Side-chain changes in a minibinder against a Pasteurellaceae kinase

The target is a kinase from Pasteurellaceae: MSFEKRKKLADLKADSNALFEHRLAVLLEKKKQVVSSIRDEAIYFLNEQGFSINKSVLVNSPLQVEADYKGSMKIKIVLSDPADSFMGADIILDVDYLKQKFEFTVDLFRQSFDTIWEDDLDKAILDYISQNEKISELNAADINGNYKITLIKSQNQKTEFENISDVLKFVLEM

The starting design is a 67-residue minibinder: MSEELRELARELEERGDLRSLEKVLKELKARGKAEKLWHVQNYYFDNEGDYEAAAEFVEKIAEELSQ

Co-folded model of the target and the binder:
């Protein structure tokens, strides 16, 4: 009885881990898309405001955007490498404007799952069955590329942004 | 593995920064523990970025994995 239940739990845990590996792979692909989108939207926004984009920097460091307005108002935007998908945030966004430095997290939406502890064997088996069914049904569709940007550093106030344009309006004091 | 994870948990508690959390998550990924990686990250977010809470959670994971 106990041996068979432990085997079943081990199988379910192996299945769970494989399902989460798939979710990590999907998350990585969505992070690549989001990083590119944020970069392109930042470039579009800055061009729209009359900034000149340093194309040499962009070619040599494609996660880095440097721009200025007629030699002034220099701004630098740096996005973390999406291959570093195991940071405390999905993407780190750094913006340097004049002598000010801002750091933001970009976190992609996805379904949260409760931790399953194994102190009750029967409960753990039921919990893994339920979780694995839910993850399979989602098929990572919950990781759809939607995200939220949050300013790090606000001790008393969380400042959230829907997109890079709103971030740049904040940084540029528009 | 569990000894290295305990060391990383201690570092996370002492430094309390994204870099020390990254080391934990990368170790879990390197060991094929994708489920635990997701749970540590979720626990960190659910506790509003409390690095001490995350470190305690990682300690529990290390204890479970040593069995």

Every structure here is predicted, and every binding outcome is computed from those structures rather than measured.

Is the W38R mutant predicted to improve on the starting design, our first template?

Result: No, it is a large step backward. In helix 3 of the binder, W38 lies against target F20, R23, L24, L27, R110 and I143. With arginine there, the binder cannot be placed reliably on the target. A positive charge probably suits neither the hydrophobic residues of this patch nor its arginines. The template keeps W38.

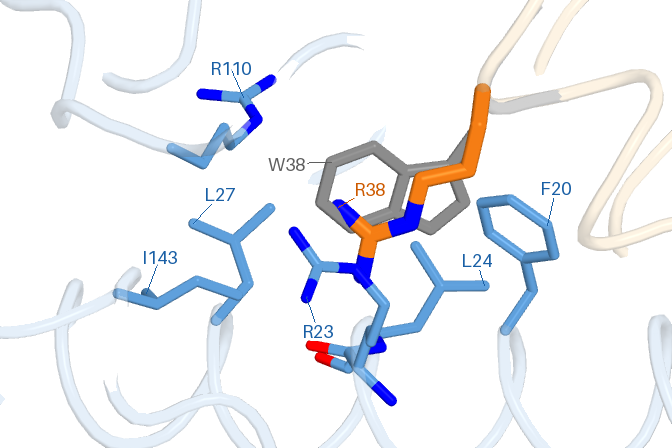
W38R laid onto the template's pose, with the old side chain gray, the new one orange, and target residues including F20, L24 and R110 blue. Only one of the repeated predictions is pictured each time, with dashes for its possible hydrogen bonds; only those that persist from model to model count as bonds in the text.

Up, down or flat: predicted binding after L18Y?

Result: Flat. L18, in binder helix 2, touches only target G88. Tyrosine also reaches target M87, I92, E103 and I152 and hydrogen-bonds to E103. The contacts do not explain why this wider footprint brings no clear gain, and the change is not kept.

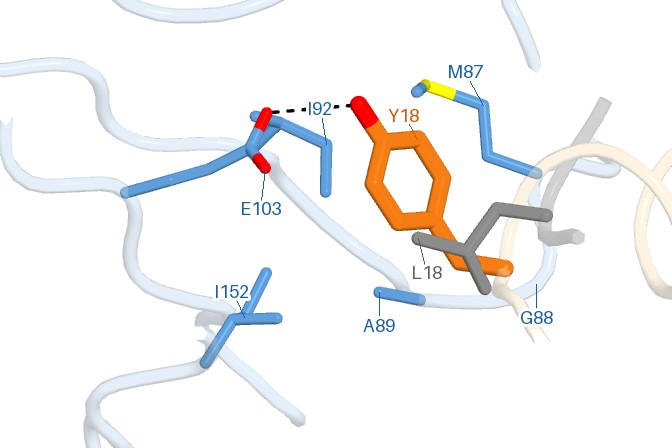
L18Y beside target M87, G88, I92, E103 and I152.

In which direction does modelled binding move with F45R?

Result: Upward. F45, in binder helix 3, rests an uncharged ring against the acidic target residue D107. Arginine keeps that contact and forms salt bridges with target D90 and D107. Pairing with these acids appears to outweigh the cost of lying near the positive target R110. This mutant becomes the template.

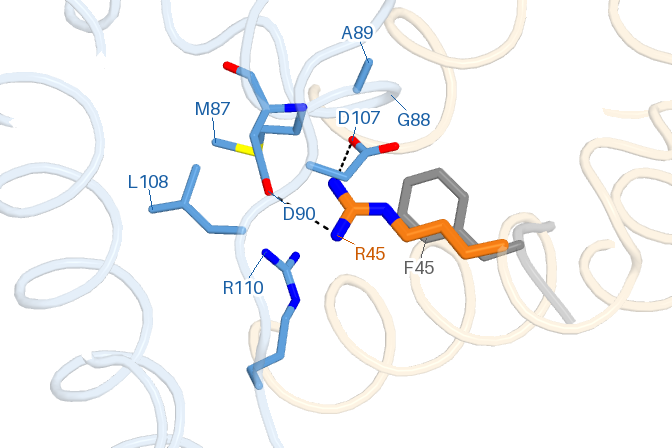
F45R with target G88, D90, D107 and R110.

How is W38F expected to compare with the template?

Result: It probably matches it. Phenylalanine still meets target F20, R23, L24, L27 and R110, though it no longer reaches I143. Set beside W38R, this suggests that the patch needs a hydrophobic group such as an aromatic ring, but not tryptophan in particular. W38 stays.

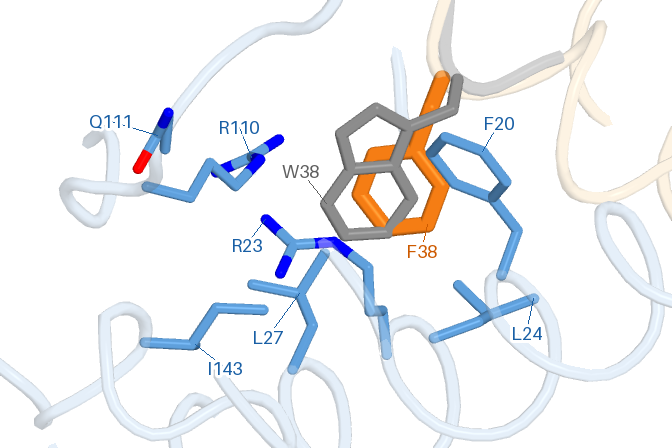
W38F among target F20, R23, L24, L27, R110 and I143.

Would you expect K29G to loosen the binder's hold on the target?

Result: Yes, the predicted hold loosens greatly. In this template K29, in binder helix 2, forms a salt bridge with target E21. Glycine makes no lasting contact, and the bridge from binder R45 to target D107 is among the losses elsewhere. Besides removing a side chain from the interface, flexible glycine may destabilize the helix. The change is dropped.

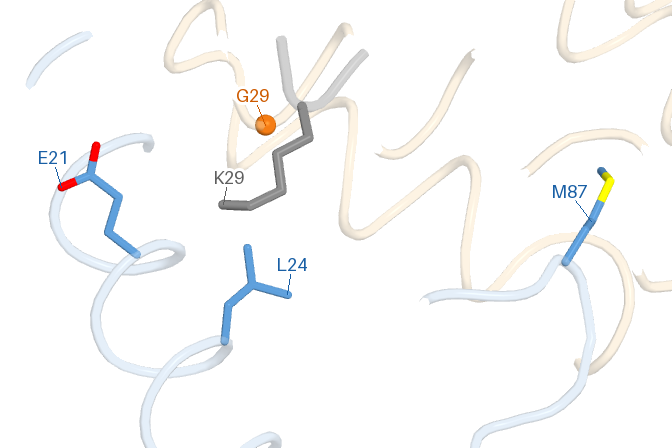
K29G near target E21, L24 and M87.

Is E35I predicted to be an improvement on the template?

Result: No, it is a long way behind. E35, in binder helix 3, lies against target F20 and Y128, hydrogen-bonds to Y128, and uses its backbone to bond to target N17. The mutant has no dependable bound position. Isoleucine cannot make the side-chain hydrogen bond, and its branching near the backbone may also fit poorly. E35 stays.

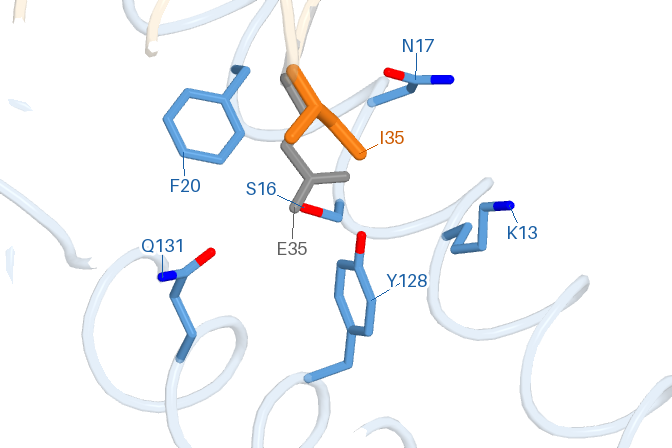
E35I with target S16, N17, F20 and Y128.

Is computed binding up, down or flat after K60W?

Result: Down. K60, in binder helix 4, leans on target W117, and tryptophan touches both W117 and T115. Elsewhere, however, binder H39 loses target T115, binder K29 its salt bridge to target E21, and binder Q41 its hydrogen bond to target R110. The bulky ring may nudge the binder out of its earlier fit. The template keeps K60.

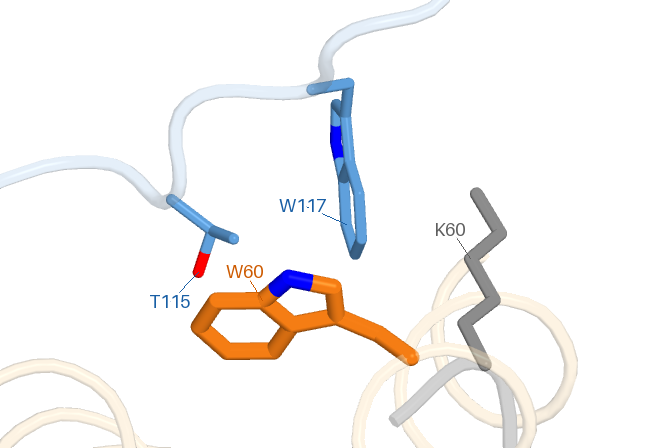
K60W beside target T115 and W117, with the old binder laid onto the new pose.

Which way does predicted binding move with G32S?

Result: Steeply downward. G32 sits in the binder loop between helices 2 and 3, where its backbone hydrogen-bonds to target N17. With serine, the prediction settles on no trustworthy complex. Glycine allows backbone angles and close approaches that other residues find difficult, and this loop may depend on either. G32 is retained.

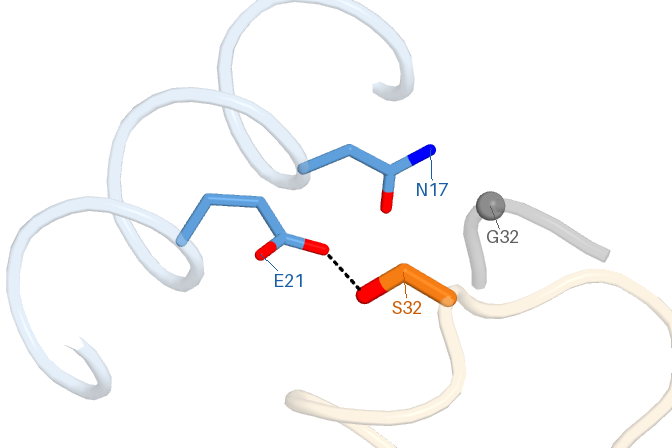
G32S near target N17 and E21.

How does H39N fare against the template in the predictions?

Result: It probably outperforms it. H39, in binder helix 3, touches target F113 and T115 and hydrogen-bonds to the F113 backbone. Asparagine keeps only the T115 contact, but binder Y44 now meets target G88, and binder R45 hydrogen-bonds to the G88 backbone. The smaller side chain may let the rest of the helix seat better. The template is now F45R+H39N.

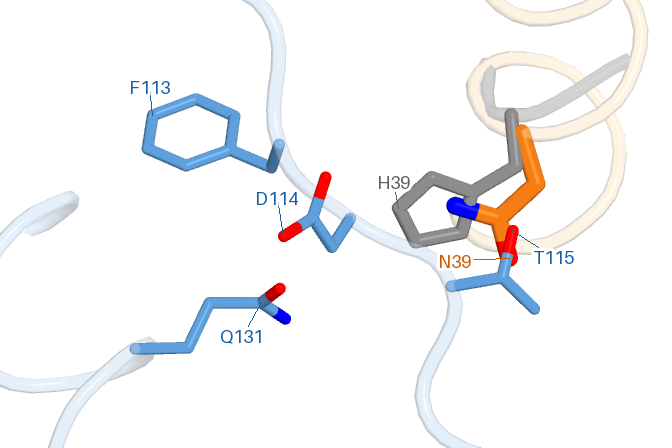
H39N with target F113, D114, T115 and Q131.

Should G32H be expected to loosen the binder's grip?

Result: Yes, the modelled grip is far weaker. Histidine preserves the backbone hydrogen bond to target N17, but other contacts shift. Some are gained, while binder E22 and K29 part from target M87 and F86, respectively, and binder W38 loses a hydrogen bond to the target F20 backbone. Since both a small and a large replacement do badly, the loop seems to need glycine itself, which the template keeps.

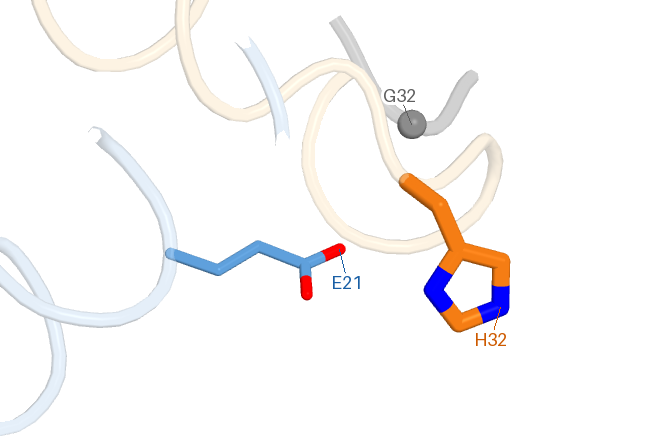
G32H next to target E21.

Is the K29Y mutant predicted to do better than the template?

Result: No, the two are roughly equal. In the current template, binder K29 rests on target F86, with no salt bridge to target E21. Tyrosine holds on to F86 and adds target L24. A positive charge therefore seems dispensable here, provided there is a side chain to cover this surface. The change is not adopted.

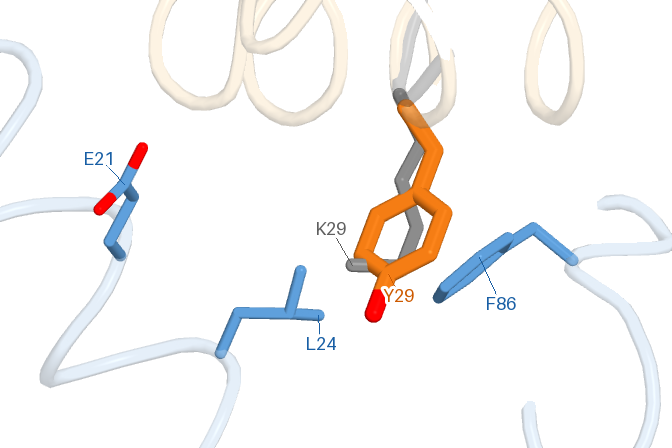
K29Y with target E21, L24 and F86.

Up, down or flat: modelled binding after L25I?

Result: Far down. L25, in binder helix 2, fits against target F86 and M87, whereas isoleucine meets S85 and F86. Binder E22 also loses target M87, and binder K29 loses target F86. The two side chains have the same atoms, but isoleucine branches closer to the backbone, which probably alters how the helix lies along this target loop. L25 stays.

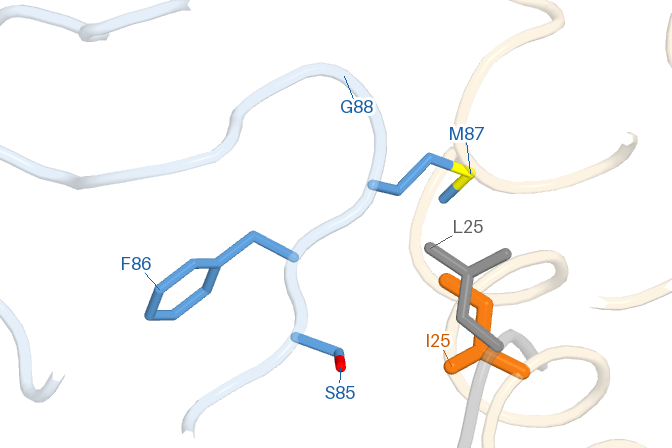
L25I against target S85, F86, M87 and G88.

In which direction does N39K move computed binding?

Result: Sharply downward. Binder N39 touches only target T115. Lysine also reaches target F20, F113 and D114, and hydrogen-bonds to target Q131 and the D114 backbone. Yet the bond from binder R45 to target G88, which appeared with H39N, is gone, and binder I61 leaves target W117. A long, charged side chain may be costly to bury here and may disturb the seating of helix 3. The template keeps N39.

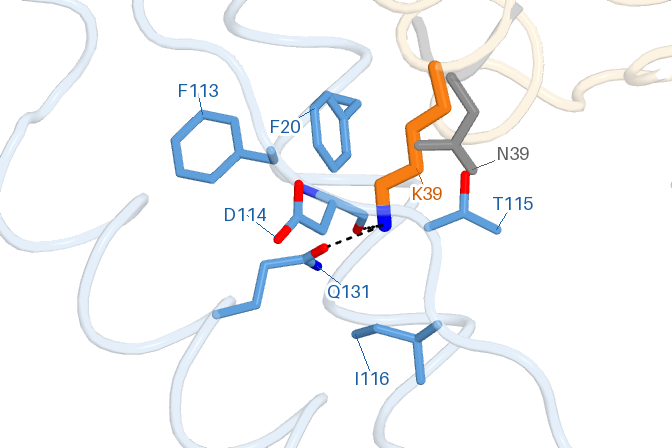
N39K among target F20, F113, D114, T115 and Q131.

How is F57H predicted to measure up to the template?

Result: It probably does better. F57, in binder helix 4, lies against target T115 and W117. Histidine preserves both contacts and adds a hydrogen bond to T115, while binder D46 gains one to target S112. A polar ring plausibly suits a surface that offers both an aromatic partner and a hydrogen-bonding one. The template becomes F45R+H39N+F57H.

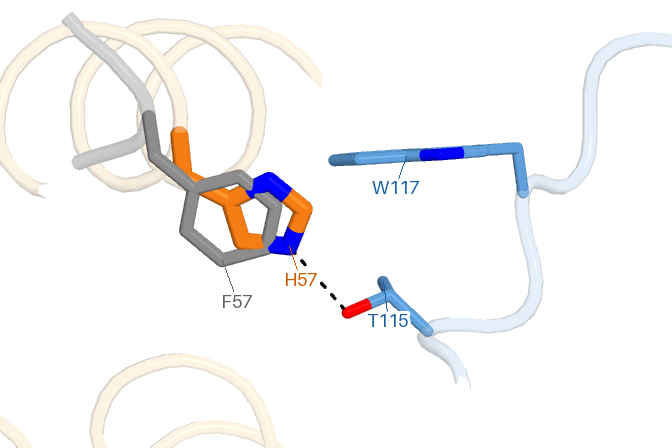
F57H beside target T115 and W117.

Would you expect the hold on the target to loosen with K29H?

Result: No, the predicted hold is about the same. Binder K29 now touches target L24 and F86. Histidine keeps F86 and exchanges the L24 contact for a hydrogen bond to target E21. As with tyrosine, a different sizeable side chain seems to serve about equally well, and K29 remains.

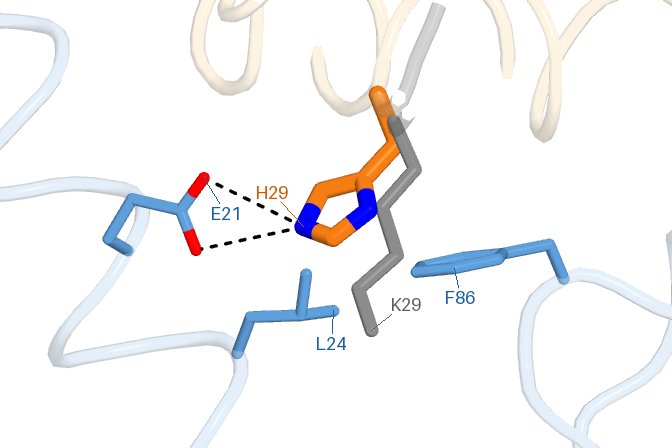
K29H with target E21, L24 and F86.

Do the predictions make E35F an improvement on the template?

Result: No, it is a large step back. Phenylalanine at binder position 35 retains the backbone bond to target N17 and the contacts with F20 and Y128, and it also reaches target I116 and Q131. It cannot, however, make glutamate's hydrogen bonds to target S16 and Y128. Together with E35I, this suggests that hydrophobic contact is no substitute for polar bonding here. The change is discarded.

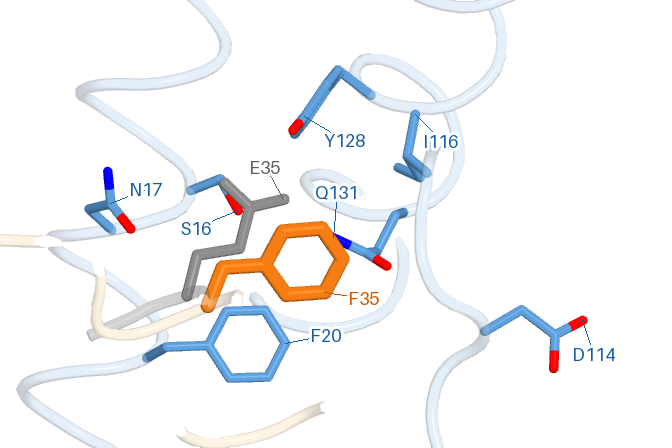
E35F among target S16, N17, F20, I116, Y128 and Q131.

The best design overall is F45R+H39N+F57H, which has a confidently modelled interface and is predicted to bind far better than the starting design.

Its sequence is: MSEELRELARELEERGDLRSLEKVLKELKARGKAEKLWNVQNYYRDNEGDYEAAAEHVEKIAEELSQ

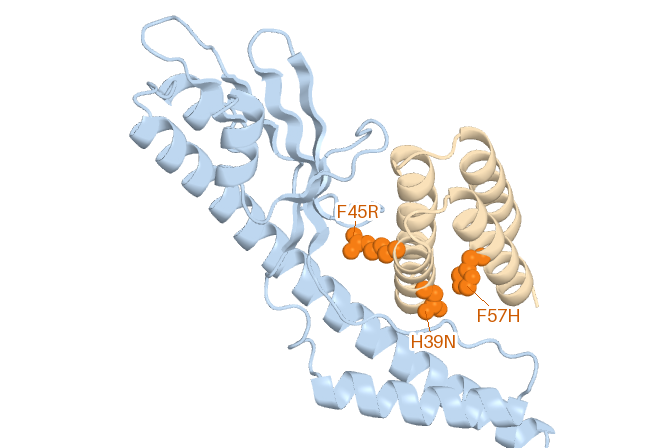
The whole final complex, with the target pale blue, the binder pale orange, and the side chains changed by F45R+H39N+F57H as orange spheres.

Against this kinase, the predictions favor an interface centred on binder helix 3. Position 38 suits an aromatic side chain, tryptophan or phenylalanine, against target F20, L24 and L27. Position 35 suits glutamate, which hydrogen-bonds to target S16 and Y128. Position 45 does better with arginine facing target D90 and D107, and position 39 does better with the compact, neutral asparagine than with histidine or lysine.

On either side of that helix, the predictions favor glycine at binder position 32, near target N17, and leucine at 25, on target F86 and M87. Binder position 29 accepts lysine, tyrosine or histidine, each able to reach target F86. In binder helix 4, they favor the polar ring of histidine at 57, against target T115 and W117.

In the binder, the predictions argue against arginine at 38, hydrophobic residues at 35, a side chain at 32, glycine at 29, isoleucine at 25, lysine at 39 and, less strongly, tryptophan at 60. Extra local contacts at 18, 35, 39 and 60 bring no predicted gain. What the predictions favor is a side chain that matches the charge, polarity and shape of its patch of the target while leaving the rest of the interface in place.